Mutations in a minibinder designed against CutA

The target is the divalent-cation tolerance protein CutA from Candidatus Woesearchaeota.

Target sequence: MQFVFLYVTSVSKKEAVKISTHLLKERLVACVNMFPLKSMYWWNEKICTKSEYAIILKTEKGAFPLIEKAIMKLHSYSVPCITKISVEPNKGYGNWLMEQLVGKLHK

Starting binder sequence: NSSNYSEEDLAILFNGFKKTIEELAAEGESPEYAIILFARVVRQLSEVGTKRAKRLVREGRRIVRRYSQ

Co-folded model of the target and the binder:
């Protein structure tokens, strides 16, 4: 299993929910976690602070190129953070993730 | 409002899941999960009917047969 978490930052909770809802409805992701965050970075030779919203999208590695395409269409930033993290979930959780991605095939 | 993928999007998924299958096989790991996702993409492509989609379906069925044994 090649599971990934996709770390995505967004300007707002509203945008984060919009992106997440779309990806869940398309069956491109199994699960989403969201949380507020503070970002710090250099801009114009000063350290700036920005309030943002983070999304962790839990999916299979092969879906990443289409997920990136979809996020680029929905995201307010011209250069959004979309970071792929390879993960090894515990077996039971990995099985649950797989079931969400393939839908409910087994009866 | 359904989960219908365009031919272009299906081709993106085809290539992504094909790569996952090949990488799992090269690592000696079971690609069974990735084959399930890939086969769904191949089935949706079989409903498109274009020359490109028909070519991808032929390749996709060969991949499923190869890695399901």
């Amino acid at each position: 299993m090649q599971f990934v978490f996709l770390y995505v930052t967004s300007v707002s909770k509203k945008e984060a929910v919009k992106i997440s809802t779309h990806l869940l409805k398309e069956r491109l992701v199994a699960c989403v976690n969201m949380f507020p965050l503070k970002s710090m970075y250099w801009w114009n030779e000063k350290i700036c602070t920005k309030s943002e919203y983070a999304i962790i999208l839990k999916t299979e590695k092969g879906a990443f190129p289409l997920i990136e395409k979809a996020i680029m269409k929905l995201h307010s930033y011209s250069v959004p953070c979309i970071t792929k993290i390879s993960v090894e979930p515990n077996k039971g959780y990995g099985n649950w993730l797989m079931e969400q991605l393939v839908g409910k095939l087994h009866k | 409002n359904s989960s219908n993928y365009s031919e272009e999007d299906l081709a993106i998924l085809f290539n992504g899941f094909k790569k996952t299958i090949e990488e799992l096989a090269a690592e000696g790991e079971s690609p069974e999960y990735a084959i399930i996702l890939f086969a769904r993409v191949v089935r949706q492509l079989s409903e498109v009917g274009t020359k490109r989609a028909k070519r991808l379906v032929r390749e996709g069925r060969r991949i499923v047969r190869r890695y399901s044994q």

All structures here are computed, and the effects on binding are estimates that have not been tested experimentally.

The starting design is the reference for the first trial. Once isoleucine 36 to glutamate is introduced in the binder's second helix, the predicted interaction stays about the same. The isoleucine rests against target Val102, whereas the glutamate finds no steady partner. Binder Arg40 gains a hydrogen bond to the backbone of target Leu105, which may offset the loss. The mutation is not kept.

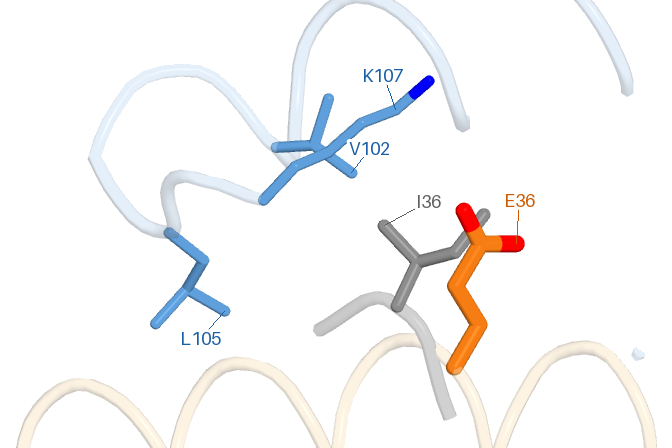
Isoleucine 36 to glutamate near target Val102, Leu105 and Lys107, with the old side chain gray, the new one orange and target residues blue. Dashes in these pictures mark polar contacts in a single prediction; a bond that most other predictions lack is treated as absent in the text.

With leucine 13 to proline, the binder's modeled hold loosens. This first-helix leucine lies against target Ala63 and Leu66, and the variant cannot be placed reliably. Proline probably both shrinks that hydrophobic contact and disturbs the helix.

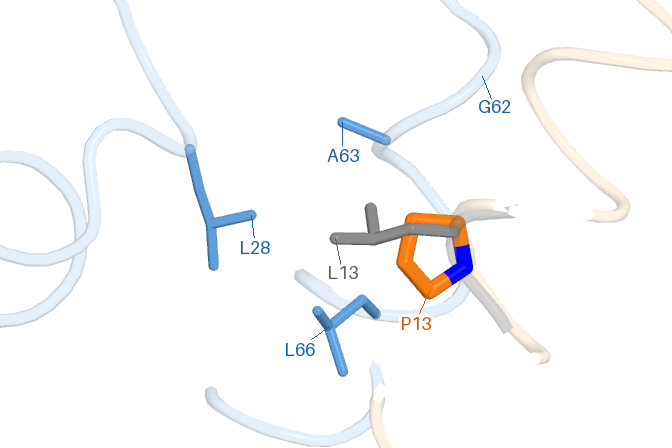
Leucine 13 to proline, overlaid on the reference pose, with target Leu28, Ala63 and Leu66.

The arginine 40 to phenylalanine variant is predicted to bind far less avidly than the reference. From the second helix, the arginine touches target Val102 and hydrogen bonds to its backbone. A phenyl ring cannot donate that bond, which may be why no dependable binding mode emerges.

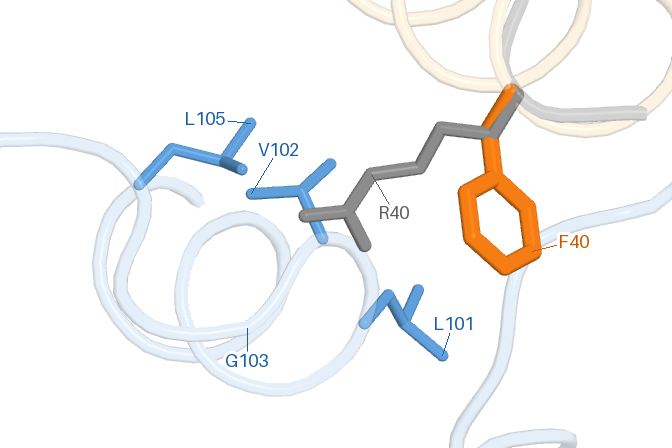
Arginine 40 to phenylalanine, overlaid on the reference pose, with target Leu101, Val102 and Leu105.

Following threonine 20 to isoleucine, the complex shows severely impaired binding in the model. The threonine, in the first helix, hydrogen bonds to target Glu60 and the backbone of Gly62. The variant has no convincing placement, suggesting that a purely hydrocarbon side chain leaves this polar site unsatisfied.

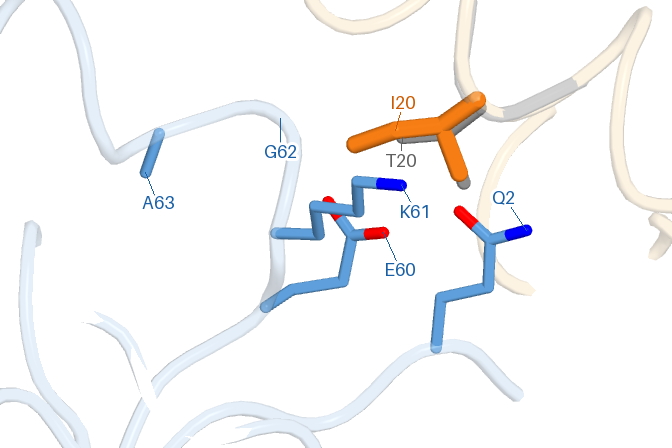
Threonine 20 to isoleucine, overlaid on the reference pose, with target Gln2, Glu60 and Gly62.

Together, threonine 20 to glutamate and leucine 37 to methionine strengthen predicted binding. Glu20 hydrogen bonds to the backbones of target Gln2 and Gly62, though it sits near the like charge of target Glu60. In the second helix, Met37 keeps the leucine's contacts with target Leu101 and Val102 and exchanges Glu60 for Met1 and Leu105. This trial alone cannot divide the credit, and the double mutant becomes the reference.

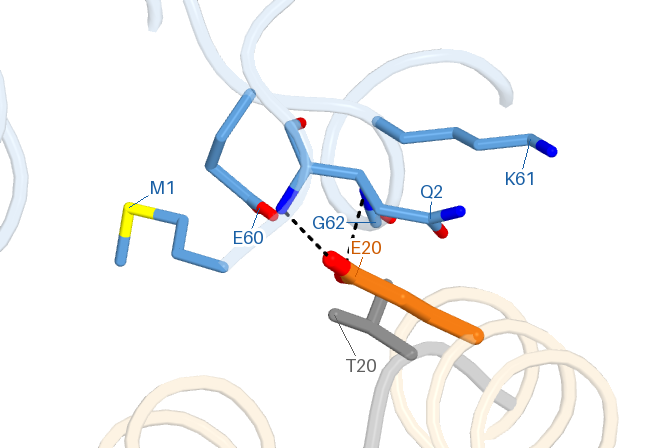
Threonine 20 to glutamate, with target Gln2, Glu60 and Gly62.

With leucine 10 to phenylalanine, the modeled complex seems more loosely bound. Neither side chain at this first-helix position touches the target steadily, so the effect is presumably indirect. Binder Glu8 loses its salt bridge to target Lys69, and binder Tyr5 leaves target Lys104 and Leu105, perhaps because the ring alters the binder's own packing.

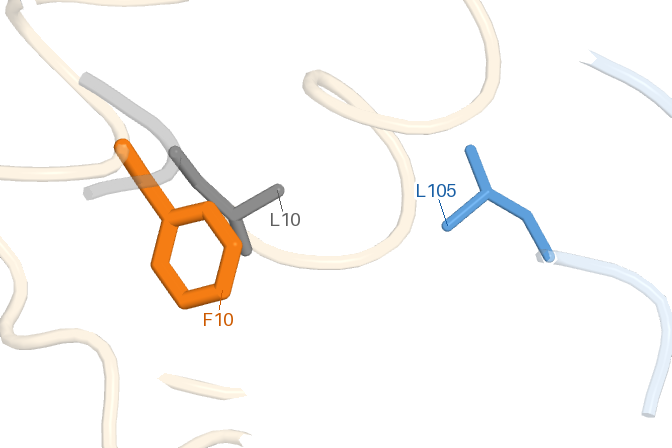
Leucine 10 to phenylalanine, with target Leu105.

Once glutamate 20 to arginine and arginine 40 to methionine are introduced, the predicted interaction weakens sharply. The variant's position on the target becomes uncertain. Arginine cannot accept hydrogen bonds as Glu20 does, and methionine removes the charge from a side chain lying along target Val102 and Leu105. Either change could be responsible.

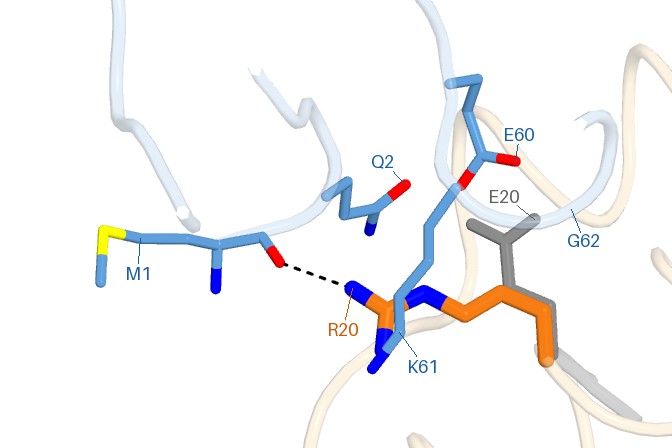
Glutamate 20 to arginine, with target Gln2, Glu60 and Gly62.

With methionine 37 to leucine, the computed hold tightens. The restored leucine gives up target Met1, Leu101 and Leu105, keeps Val102 and reaches Glu60 and Met98. Binder Phe17 also regains target Ala63, so the branched side chain may seat the helices better. This becomes the reference. It differs from the start only by Glu20, which identifies that mutation as the helpful half of the earlier pair.

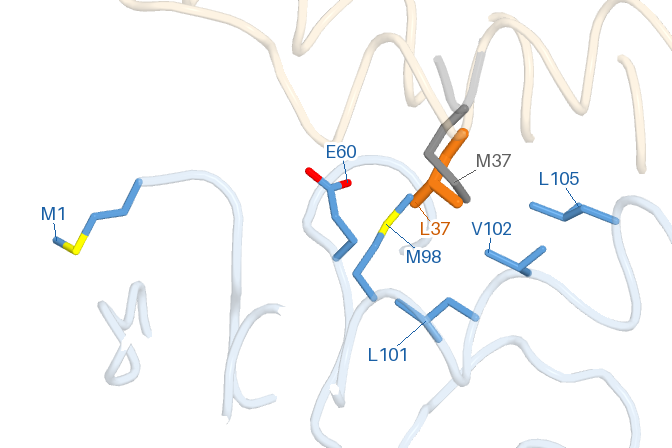
Methionine 37 to leucine, with target Met1, Glu60, Met98 and Val102.

The variant combining serine 30 to asparagine and glutamate 32 to aspartate is expected to bind less avidly. Ser30, in the binder's connecting loop, makes a backbone hydrogen bond to target Gln2 that Asn30 lacks. Position 32, early in the second helix, only grazes the target in either form. Binder Tyr33 also loses target Phe3 and Asn95, hinting at a local rearrangement that cannot be assigned to either mutation.

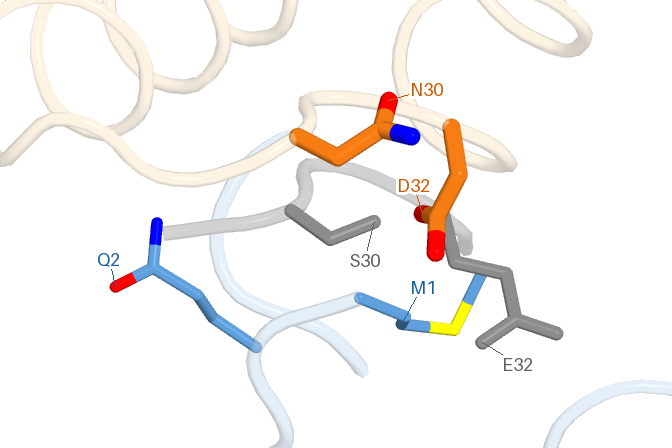
Serine 30 to asparagine and glutamate 32 to aspartate, with target Met1 and Gln2.

Following tyrosine 5 to arginine and leucine 37 to tyrosine, predicted binding is impaired. In the binder's N-terminal loop, Arg5 keeps a hydrogen bond to the backbone of target Glu26 and adds a salt bridge to that residue, but loses the ring's packing against Leu28, Leu66 and Lys104. Tyr37 leaves target Glu60 and Met98 and bonds to the backbone of Arg27. The binder shifts, and the new polar contacts apparently do not repay the lost fit.

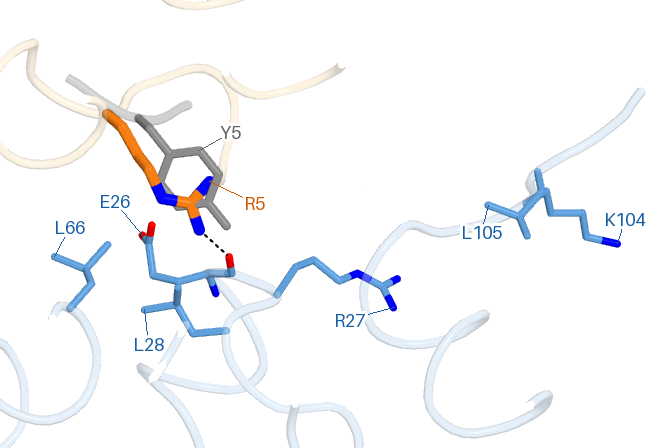
Tyrosine 5 to arginine, with target Glu26, Leu28, Leu66 and Lys104.

Glycine 16 to methionine greatly weakens modeled binding. The glycine only brushes target Gly62 and Pro65, yet replacing it leaves no reliable complex. The first helix probably passes too close to the target here to admit a long side chain.

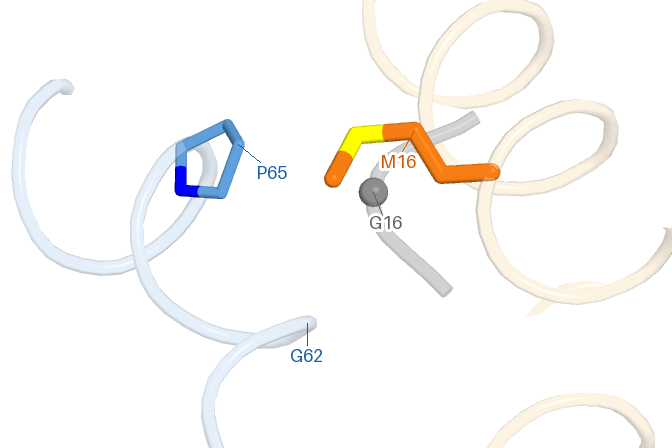
Glycine 16 to methionine, with target Gly62 and Pro65.

With aspartate 9 to arginine and glutamine 44 to arginine, the predicted complex seems much more loosely bound. Asp9, in the first helix, touches target Leu66 and forms a salt bridge with Lys69. Arg9 loses that pairing and makes only glancing contacts, while Arg44 in the second helix barely retains the glutamine's contact with target Leu105. The binder moves, and charge reversal opposite Lys69 is a plausible but unisolated cause.

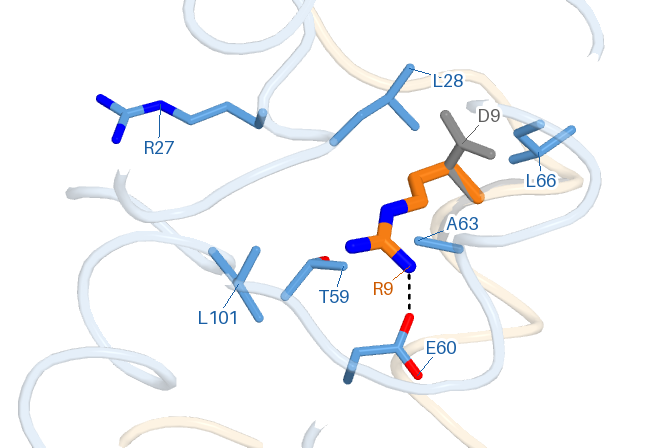
Aspartate 9 to arginine, with the old binder overlaid on the new pose, near target Arg27, Leu28 and Leu66.

Once leucine 13 to tyrosine is introduced, the computed interaction weakens greatly. No trustworthy arrangement replaces the leucine's fit against target Ala63 and Leu66. The site probably lacks room for the ring and its hydroxyl.

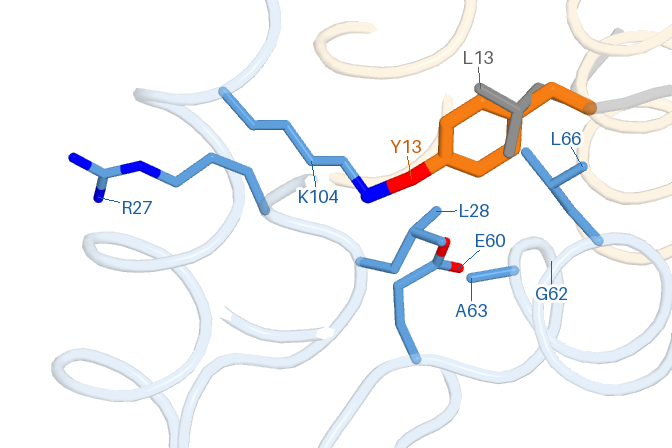
Leucine 13 to tyrosine, with target Leu28, Ala63 and Leu66.

With aspartate 9 to isoleucine, the predicted hold loosens. The salt bridge to target Lys69 and the contact with Leu66 disappear, and the binder adopts a different pose with Ile9 against target Leu28. Both replacements tried here accompany movement, suggesting that the aspartate helps set the binder's position.

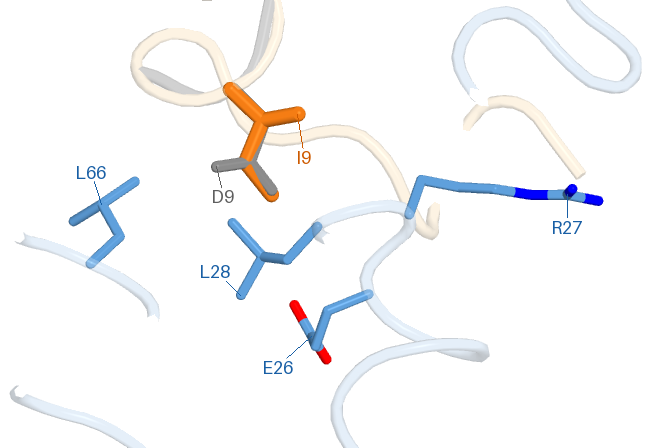
Aspartate 9 to isoleucine, with the old binder overlaid on the new pose, near target Leu28 and Leu66.

The isoleucine 36 to glutamate variant, now made alongside Glu20, is predicted to bind far more avidly than the reference. Both side chains lie against target Met98, while binder Tyr5 loses target Lys104 and binder Tyr33 loses its hydrogen bond to target Asn95. These contacts do not explain the gain. The same mutation was neutral with Thr20, so its effect appears to depend on the background. This variant becomes the reference.

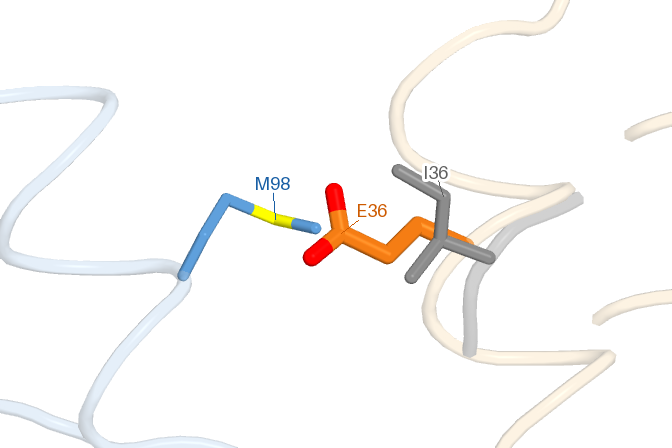
Isoleucine 36 to glutamate, with target Met98.

Following asparagine 1 to isoleucine and leucine 13 to lysine, modeled binding is severely impaired. The variant has no well-defined placement. The terminal Asn1 has no steady target contact, whereas Leu13 nestles among target Leu28, Ala63 and Leu66. A charge in that hydrophobic patch is the likelier culprit, although the mutations are not separated.

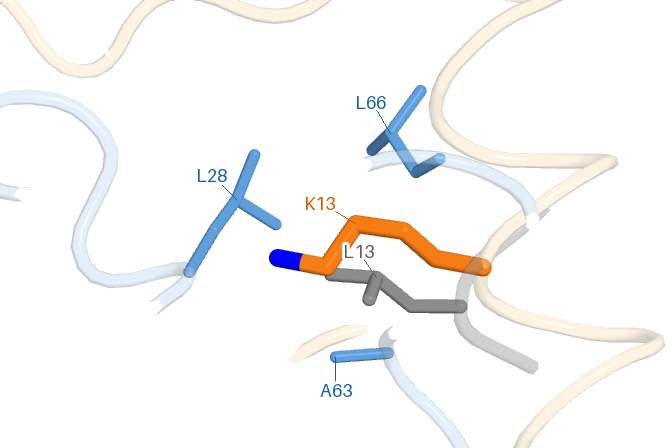
Leucine 13 to lysine, with target Leu28, Ala63 and Leu66.

Isoleucine 12 to arginine greatly weakens predicted binding. The first-helix isoleucine covers target Pro65, Leu66 and Lys69, and the variant cannot be positioned with confidence. Arginine would plausibly spoil that packing and repel the lysine.

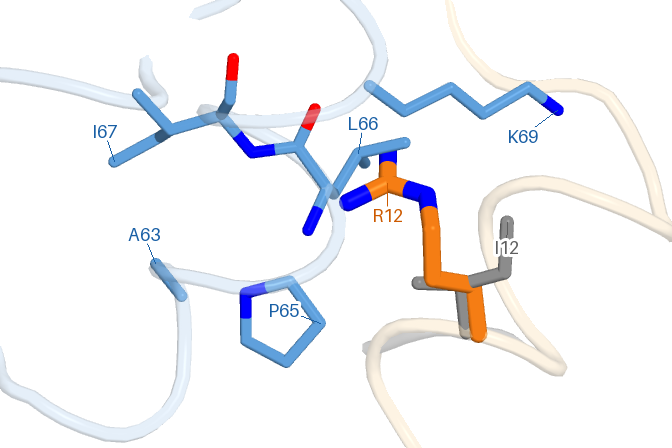
Isoleucine 12 to arginine, overlaid on the reference pose, with target Pro65, Leu66 and Lys69.

The best design overall carries threonine 20 to glutamate and isoleucine 36 to glutamate. Its interface is modeled with confidence, and it is predicted to bind far better than the start.

Final binder sequence: NSSNYSEEDLAILFNGFKKEIEELAAEGESPEYAIELFARVVRQLSEVGTKRAKRLVREGRRIVRRYSQ

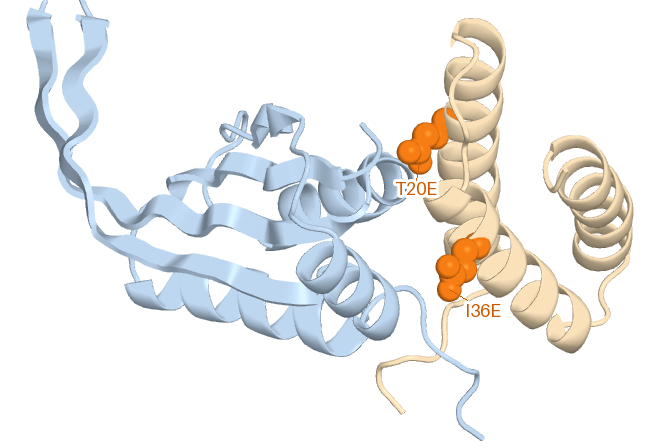
The final complex, with the target pale blue, the binder pale orange and the side chains that differ from the start as orange spheres.

Along the binder's first helix, the predictions favor aliphatic side chains at Ile12 and Leu13, covering the target patch formed by Leu28, Ala63, Pro65 and Leu66. They also favor an acidic Asp9 facing target Lys69, a small Gly16, and a hydrogen-bonding residue at position 20 for the backbone of target Gly62, with glutamate preferred despite the nearby target Glu60. Binder Tyr5, Phe17 and Tyr33 supply aromatic packing, and the backbone around binder Ser30 engages target Gln2.

Along the second helix, the models favor Leu37 against target Met98, Leu101 and Val102, Arg40 donating hydrogen bonds to the backbone of that stretch, and Glu36 when Glu20 is present. They argue against proline or a bulky ring at position 13, positive charge in the hydrophobic patch, a long side chain at 16, larger residues at 10, and hydrophobic replacements for the polar anchors at 9, 20 and 40.